# Side-chain substitutions in a minibinder for a UPF0738 protein

The target is FZC83_13080, a UPF0738 protein from Rossellomorea. Its site combines strands bearing aliphatic and aromatic side chains, an acidic patch and neighboring helices.

Target sequence: MRKVIQFHQTSVENGVLVLHTEQDDLLEGVQAAGQIIADSDRFAFVYLAENAEEYVYLYLEEPIWQELKNVLESGMPVMARGSERTLELHQFQDELQYLVENIKGNGNYGDEMVAKVEAVFFH

Starting sequence of the 88-residue minibinder: MKKKRKRKALIHKAADGSGLPNLSEEQRSLVLQVFALLEELLGSGELPPDADSAKVQVSDDTSAVVYMIPNEKGEVKLNIILTILEDQ

Backbone model:
């Protein structure tokens, strides 16, 4: 039902954080929406992309969070890359900063999500 | 000279109605209005029950976008993004 892209590998290339995916067909025809939300059940930040019909959900799960913290500290751009397309994730730093600040100390996200976010982003 | 400022609030909530900690009285009131509007849209059929998002206009100055994220048990959590225009 929901179209989900996962990113298990990252690299830093010429001052840009690149999120790699093998789910190339889901990147076709989408644009970055500039909004990050949370999935507290999967311990993920979710960057929204969209095509003409629906959202495509870019899942940023806990194993890559240290690299995302590095993005907040450096301000480097973030891109999602498949085999034939690269998508710039605009507003990434502002949206992620707002989201982690909103999660800090916020029991609405659940104790485990809060603890995990605090451990990585607010040690 | 009167100028409206856009204010964005991200509110995360379990759909089962579990608590709303860390909300101001204003934010709580707006969230309850958003729920009432979503319920109305579901009842009229304007919002499909399997929708992954909804947009509602709470007032002339306040709108919301709601993202509905299911878990593996089919329980839904909401990410509610309020946009509030305020006088400067």
């Amino acid at each position: 039902m929901r179209k989900v892209i996962q990113f298990h590998q990252t690299s830093v290339e010429n001052g840009v954080l690149v999120l790699h995916t093998e789910q190339d067909d889901l990147l076709e025809g989408v644009q970055a929406a500039g909004q990050i939300i949370a999935d507290s059940d999967r311990f993920a930040f979710v960057y929204l992309a969209e095509n003409a019909e629906e959202y495509v959900y870019l899942y940023l799960e806990e194993p890559i969070w240290q690299e995302l913290k590095n993005v907040l500290e450096s301000g480097m751009p973030v891109m999602a890359r498949g085999s034939e397309r690269t998508l710039e994730l605009h507003q990434f730093q502002d949206e992620l900063q707002y989201l982690v600040e909103n999660i800090k100390g916020n029991g609405n996200y659940g104790d485990e999500m809060v603890a995990k976010v605090e451990a990585v982003f607010f040690h | 000279m009167k100028k409206k400022r856009k204010r964005k609030a991200l509110i995360h909530k379990a759909a089962d109605g579990s608590g709303l900690p860390n909300l101001s009285e204003e934010q709580r009131s707006l969230v309850l209005q958003v729920f009432a509007l979503l319920e109305e849209l579901l009842g009229s059929g304007e919002l499909p029950p399997d929708a992954d998002s909804a947009k509602v206009q709470v007032s002339d100055d306040t709108s919301a976008v709601v993202y509905m994220i299911p878990n593996e048990k089919g329980e839904v959590k909401l990410n509610i993004i309020l946009t509030i225009l305020e006088d400067q």

On the target, Ile37, Leu48, Tyr55 and Tyr57 form a largely hydrophobic surface. Asp39 and Asp41 supply negative charge near Arg2, while Tyr98, Asn102, Asn108 and Tyr109 line the helical side.

All structures and binding outcomes here are computed, not measured. Each candidate is built from and compared with the baseline, the best design up to that point.

## Tyr67 to Ile, Pro70 to Trp and Asn71 to Thr

Binder Tyr67 rests against target Ile37, Leu48 and Tyr55, hydrogen bonding to the last; Pro70 meets target Arg2, and Asn71 target Asp41. Once Ile, Trp and Thr replace them, predicted affinity is far lower. No reliable pose emerges. Losing the ring at 67 may contribute, but the three effects cannot be separated.

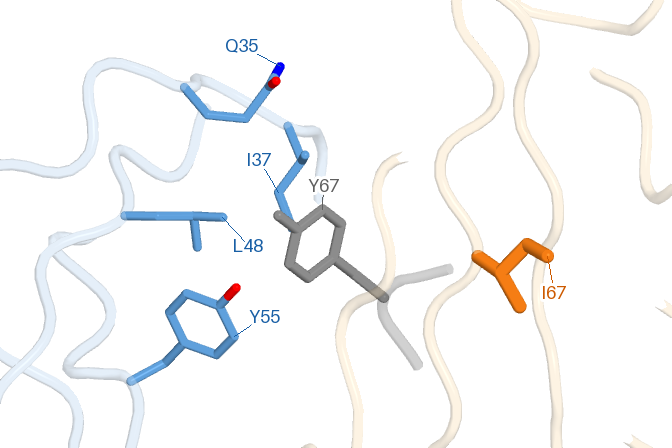
Tyr67 (gray) to Ile (orange), overlaid on the earlier pose, with target Gln35, Ile37, Leu48 and Tyr55 in blue. Only one of the repeated predictions is pictured each time, with dashes for its possible hydrogen bonds; the text goes by what most predictions agree on, which may be fewer bonds.

## His12 to Leu

Binder His12 hydrogen bonds to target Ser40 and lies against Tyr109. Of the baseline and the Leu variant, the better predicted binder is the baseline, by far. The variant cannot be placed with confidence. Its branched, nonpolar side chain may fit poorly in this partly polar spot.

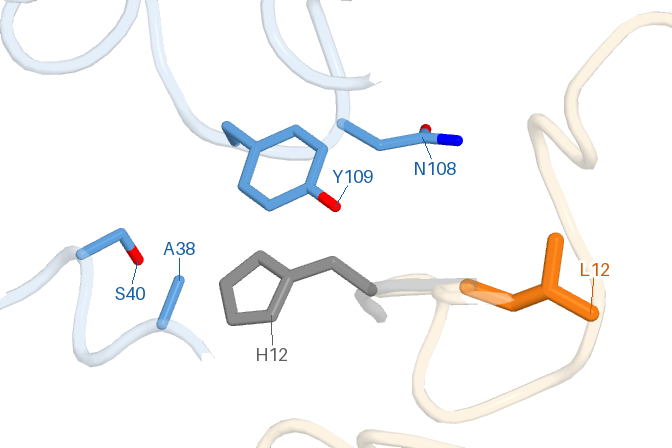
His12 to Leu beside target Ala38, Ser40, Asn108 and Tyr109.

## His12 to Asn and Asn71 to Gln

This candidate changes the binder residues touching target Ser40 and Tyr109 (His12) and Asp41 (Asn71). It shows far poorer predicted binding. Its placement is uncertain, so contacts offer no explanation, but keeping both positions polar appears insufficient.

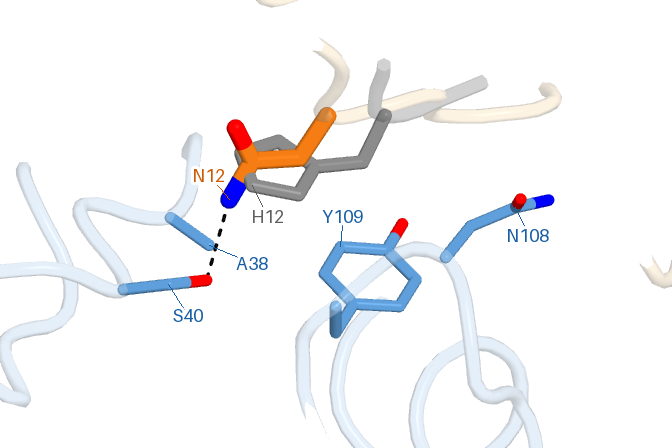
His12 to Asn near target Ala38, Ser40, Asn108 and Tyr109.

## Ile69 to Phe

Binder Ile69, on the third strand, contacts target Ile37 and Asp39. When Phe is introduced, predicted binding improves, and this candidate becomes the baseline.

The ring keeps those contacts and also reaches target Arg2 and Tyr57, probably covering surface that Ile leaves open. Nearby, binder Asp52 gains a salt bridge to Arg2 while losing its hydrogen bond to Tyr57, and the backbone of binder Met68 bonds to Arg2.

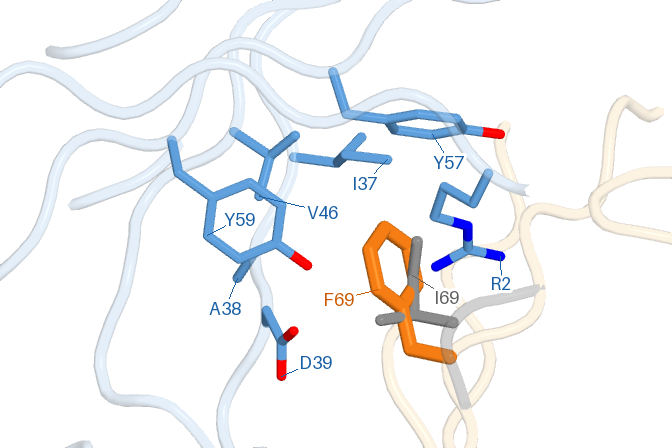
Ile69 to Phe among target Arg2, Ile37, Asp39 and Tyr57.

## Lys77 to Arg

Binder Lys77, on the fourth strand, forms a salt bridge with target Asp41. With Arg in the sequence, expected affinity is about the same, so Lys stays. Arg pairs with both Asp39 and Asp41 but also approaches target Arg2, and that repulsion may cancel the added attraction.

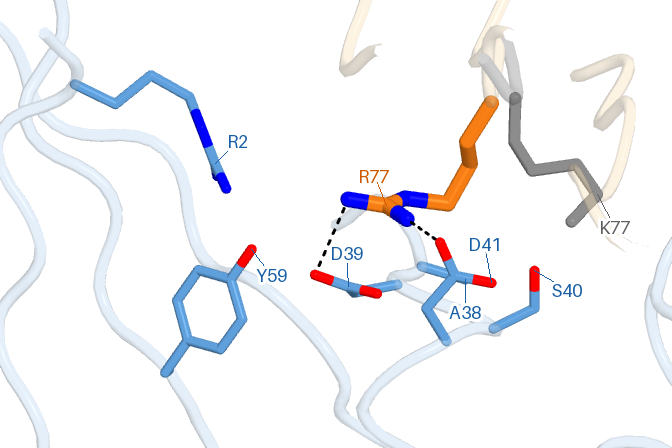
Lys77 to Arg near target Arg2, Asp39 and Asp41.

## Leu10 to Ala, Ser53 to Ala and Tyr67 to Phe

Binder Leu10 lies against target Tyr98, its backbone hydrogen bonding to Tyr98 and Asn102. Ser53 grazes target Tyr55, to which binder Tyr67 hydrogen bonds. Between baseline and variant, the prediction favors the baseline.

Ala10 contacts target Tyr109 instead and loses the backbone bonds. Ala53 meets Tyr55, while Phe67 keeps the ring contacts and adds target Tyr57 but has no hydroxyl for bonding. Either loss of hydrogen bonding could explain the decline.

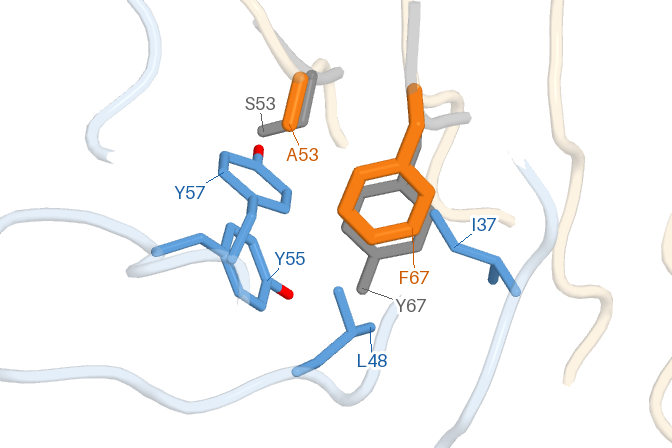
Tyr67 to Phe and Ser53 to Ala against target Ile37, Leu48, Tyr55 and Tyr57.

## Phe69 to Arg

Binder Phe69 spans target Arg2, Ile37, Asp39 and Tyr57. The Arg variant shows far poorer computed binding. It forms a salt bridge with Asp39, but leaves Ile37 and Tyr57 and brings positive charge close to Arg2. The ion pair apparently cannot repay those costs.

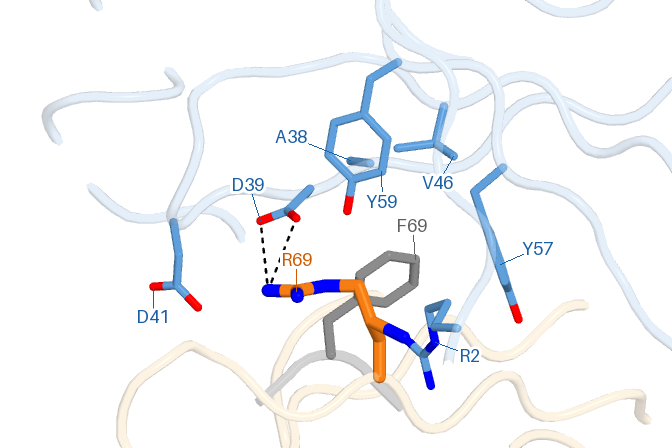
Phe69 to Arg near target Arg2, Asp39 and Tyr57.

## Phe69 to Arg and Ile81 to Arg

Here the same substitution accompanies one at binder Ile81, which touches target Gln35 and Ile37. When both arginines are introduced, predicted binding is greatly weakened. No dependable pose results. Since Arg69 alone is already very damaging, the effect of Arg81 remains unknown.

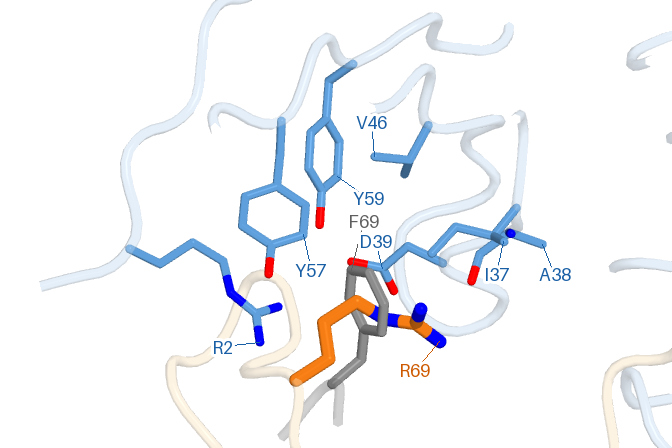
Phe69 to Arg, overlaid on the earlier pose, with target Arg2, Ile37, Asp39 and Tyr57.

## Phe69 to Tyr, Lys77 to Gln and Asn79 to Met

Binder Phe69 and Asn79 both contact target Ile37; Asn79 also hydrogen bonds to the target backbone at Ala38, and Lys77 pairs with target Asp41. Once all three are replaced, expected affinity is far lower. The bound arrangement is unresolved. Gln lacks the charge, Met lacks the amide and Tyr adds a hydroxyl to accommodate, so any could contribute.

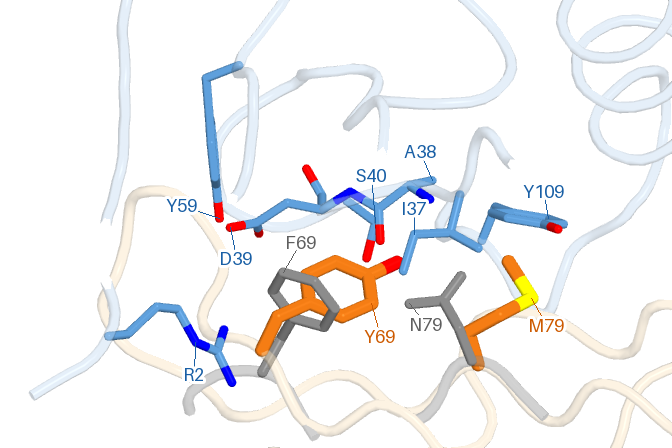
Phe69 to Tyr and Asn79 to Met, overlaid on the earlier pose, with target Arg2, Ile37, Ala38 and Asp39.

## Ser53 to Ile

Binder Ser53, on the second strand, only brushes target Tyr55. Of the baseline and the Ile variant, the baseline is predicted to bind far better.

Ile reaches target Leu48, Tyr55 and Tyr57, but the binder shifts, and its Lys8 and Leu10 lose hydrogen bonds to target Gln35 and Tyr98, respectively. The larger side chain seems to gain local contact at the expense of fit elsewhere.

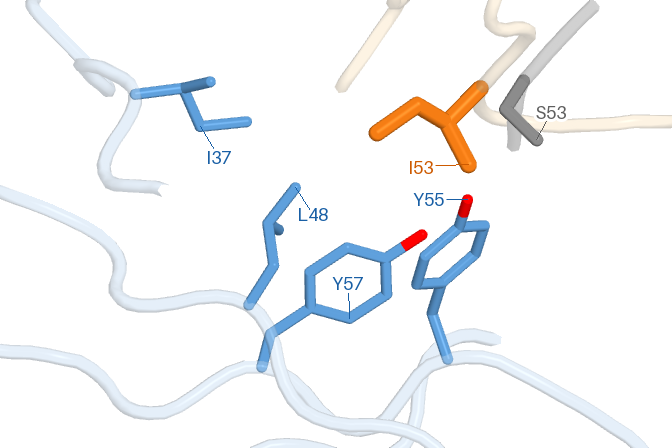
Ser53 to Ile against target Ile37, Leu48, Tyr55 and Tyr57.

## Leu23 to Gln and Tyr67 to His

Binder Leu23 sits in a loop without lasting target contact, whereas Tyr67 covers target Ile37, Leu48 and Tyr55. The double variant shows better predicted binding and becomes the baseline.

Gln23 also stays clear of the target. His67 keeps the ring contacts and hydrogen bonds to target Tyr57 instead of Tyr55, while binder Ser53 and Val65 settle against Tyr55. The smaller ring may allow a closer fit, although neither substitution is tested alone.

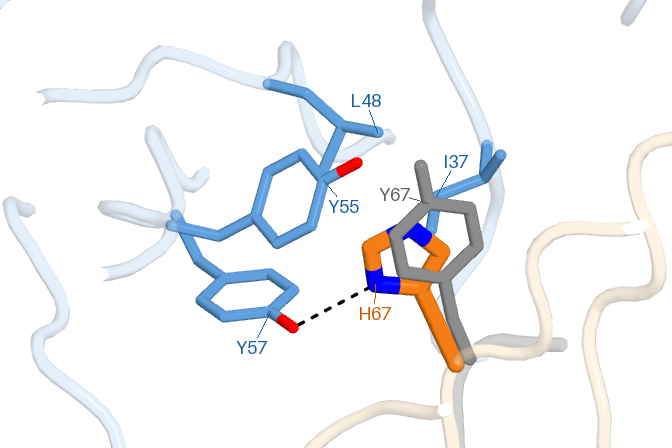
Tyr67 to His among target Ile37, Leu48, Tyr55 and Tyr57.

## Leu20 to Phe and Asn79 to Gln

Binder Leu20 touches target Gly107 and bonds through its backbone to Asn108; Asn79 bonds to the backbone of target Ala38. When Phe and Gln are introduced, modelled binding is weakened. Gln79 preserves its hydrogen bond, but Phe20 merely skims Asn108. The disturbed loop is a plausible cause, though the longer amide may also matter.

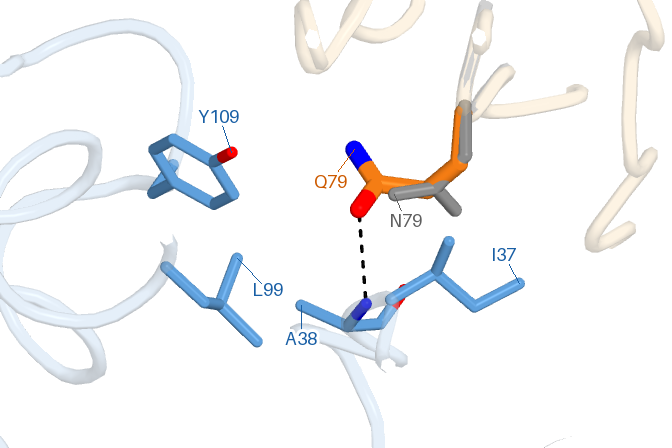
Asn79 to Gln beside target Ile37, Ala38, Leu99 and Tyr109.

## Ala9 to Leu, Lys13 to Val and Gln23 to Leu

On the binder's first strand, Ala9 grazes target Tyr98 and Lys13 grazes Asn108; Gln23 has no stable partner. With all three substitutions in place, predicted affinity is higher, and they enter the baseline.

The new side chains scarcely reach the target, but the backbones of binder His12 and Gly19 gain hydrogen bonds to Asn108. The benefit may be indirect, perhaps through a steadier strand and loop, and cannot be assigned to one substitution.

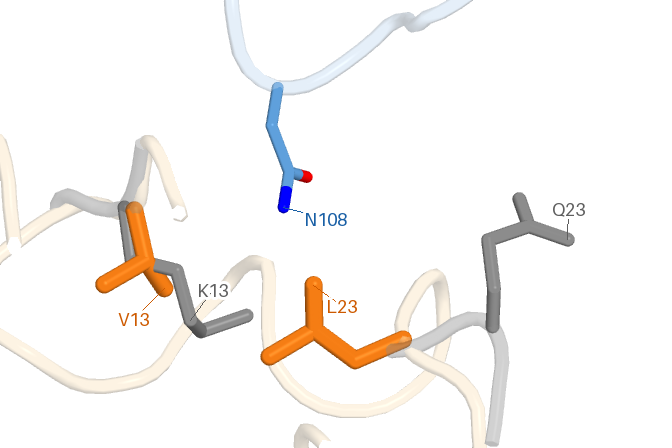
Lys13 to Val and Gln23 to Leu near target Asn108.

## Asp52 to Gly

Asp52, in a binder loop, engages target Arg2 through a salt bridge and hydrogen bonds, and touches Tyr57. Neither the baseline nor the Gly variant is clearly the better predicted binder, so Asp stays. Gly retains only a glancing contact with Tyr57. The lost polar interactions may be worth little because water competes for them.

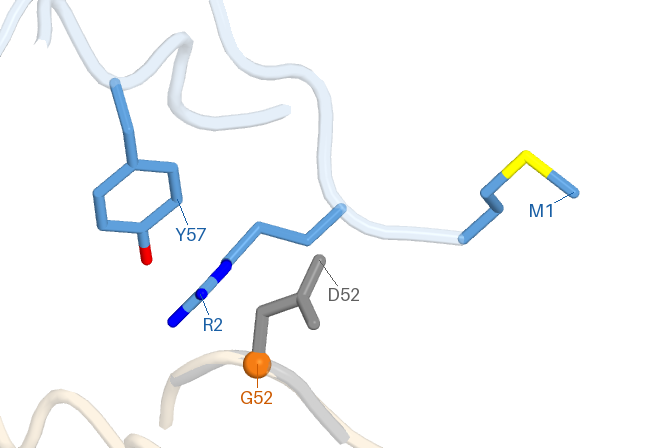
Asp52 to Gly beside target Met1, Arg2 and Tyr57.

## Ser53 to Val and Met68 to Glu

Binder Ser53 now rests on target Tyr55, and the Met68 backbone bonds to target Arg2. The variant shows essentially unchanged predicted binding and is not retained. Both contacts persist. Val may fit where the larger Ile does not, although the baseline has changed since that comparison.

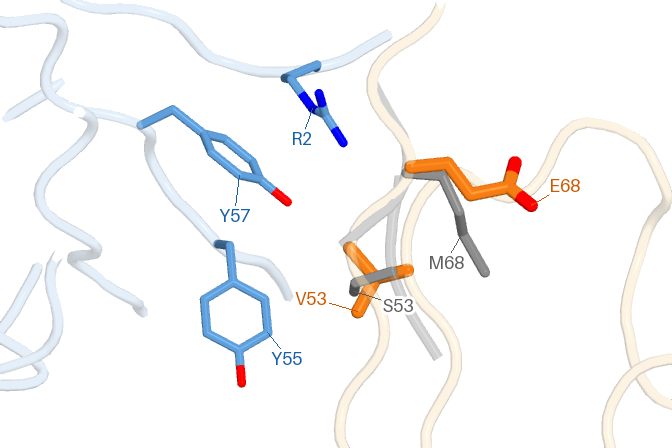
Ser53 to Val and Met68 to Glu with target Arg2, Tyr55 and Tyr57.

## Leu10 to Gln

Binder Leu10 contacts target Tyr98 and makes backbone hydrogen bonds to Tyr98 and Asn102. When Gln is introduced, computed binding is left essentially unchanged, and Leu stays. Gln keeps these interactions and adds a bond to the backbone of target Ile36. Alongside the Ala10 candidate, this suggests that side-chain size matters more here than polarity.

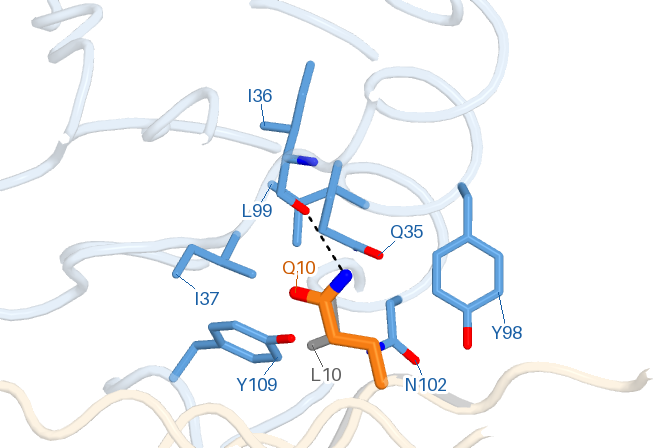
Leu10 to Gln among target Ile36, Ile37, Tyr98 and Asn102.

## His12 to Ala

Binder His12 now touches target Ala38, Ser40 and Tyr109, hydrogen bonding to Ser40 and, through its backbone, to Asn108. Once Ala replaces it, expected affinity is about the same, and His stays.

Ala loses the Ser40 bond but keeps the backbone bond and the Tyr109 contact. The earlier Leu result may therefore reflect poor shape, or a starting interface less able to absorb a loss.

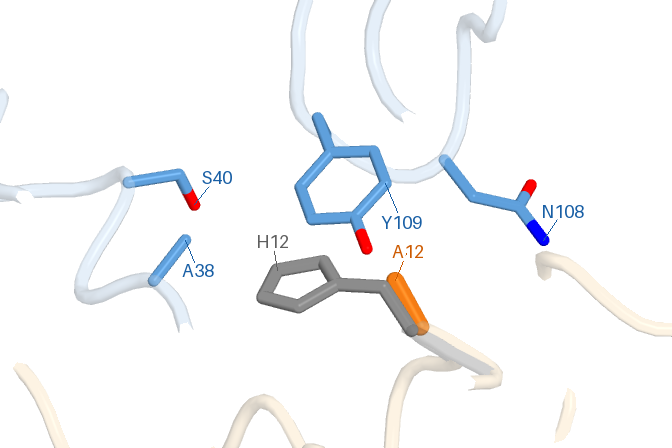
His12 to Ala beside target Ala38, Ser40, Asn108 and Tyr109.

## Val65 to Phe

Binder Val65, on the third strand, leans on target Tyr55. Between the baseline and the Phe variant, the prediction favors neither, so Val stays. Phe meets the same tyrosine, suggesting that its extra bulk finds little more to cover.

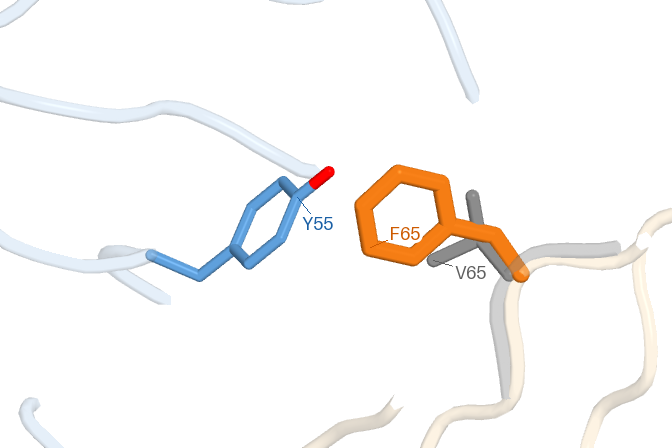
Val65 to Phe against target Tyr55.

## The design with Leu9, Val13, His67 and Phe69

The best design overall carries Ala9 to Leu, Lys13 to Val, Tyr67 to His and Ile69 to Phe, with position 23 back at Leu. It is predicted to bind far better than the start, through a confidently modelled interface.

Final sequence: MKKKRKRKLLIHVAADGSGLPNLSEEQRSLVLQVFALLEELLGSGELPPDADSAKVQVSDDTSAVVHMFPNEKGEVKLNIILTILEDQ

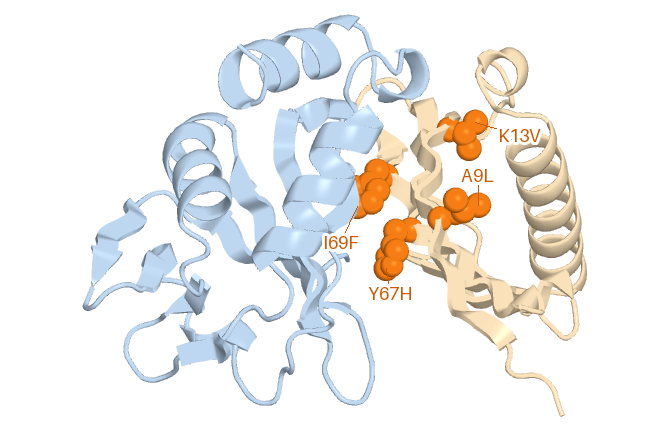
The final complex, with the target pale blue, the binder pale orange and side chains that differ from the start as orange spheres.

## What this target wants from a binder

The predictions favor rings over the target's hydrophobic strands. The clearest case is Phe at binder position 69, reaching target Ile37, Tyr57 and Arg2. His at 67 appears to complement it by hydrogen bonding to Tyr57, though that evidence comes from a paired substitution.

Around this center, the favored designs keep a positive side chain at 77 for target Asp41 and Asn at 79 for the backbone of target Ala38. On the helical side, they hold target Tyr98, Asn102 and Asn108 through the binder's backbone, with Leu or Gln at 10 and, in the final setting, His or Ala at 12. Position 53 suits a modest side chain such as Ser or Val.

The predictions disfavor Arg at 69, Ile at 53 and Leu at 12, each in the setting tested. An extra salt bridge at 77 or a larger side chain at 65 brings no clear computed gain, and added contacts are best avoided when they displace the binder or uncover the hydrophobic center.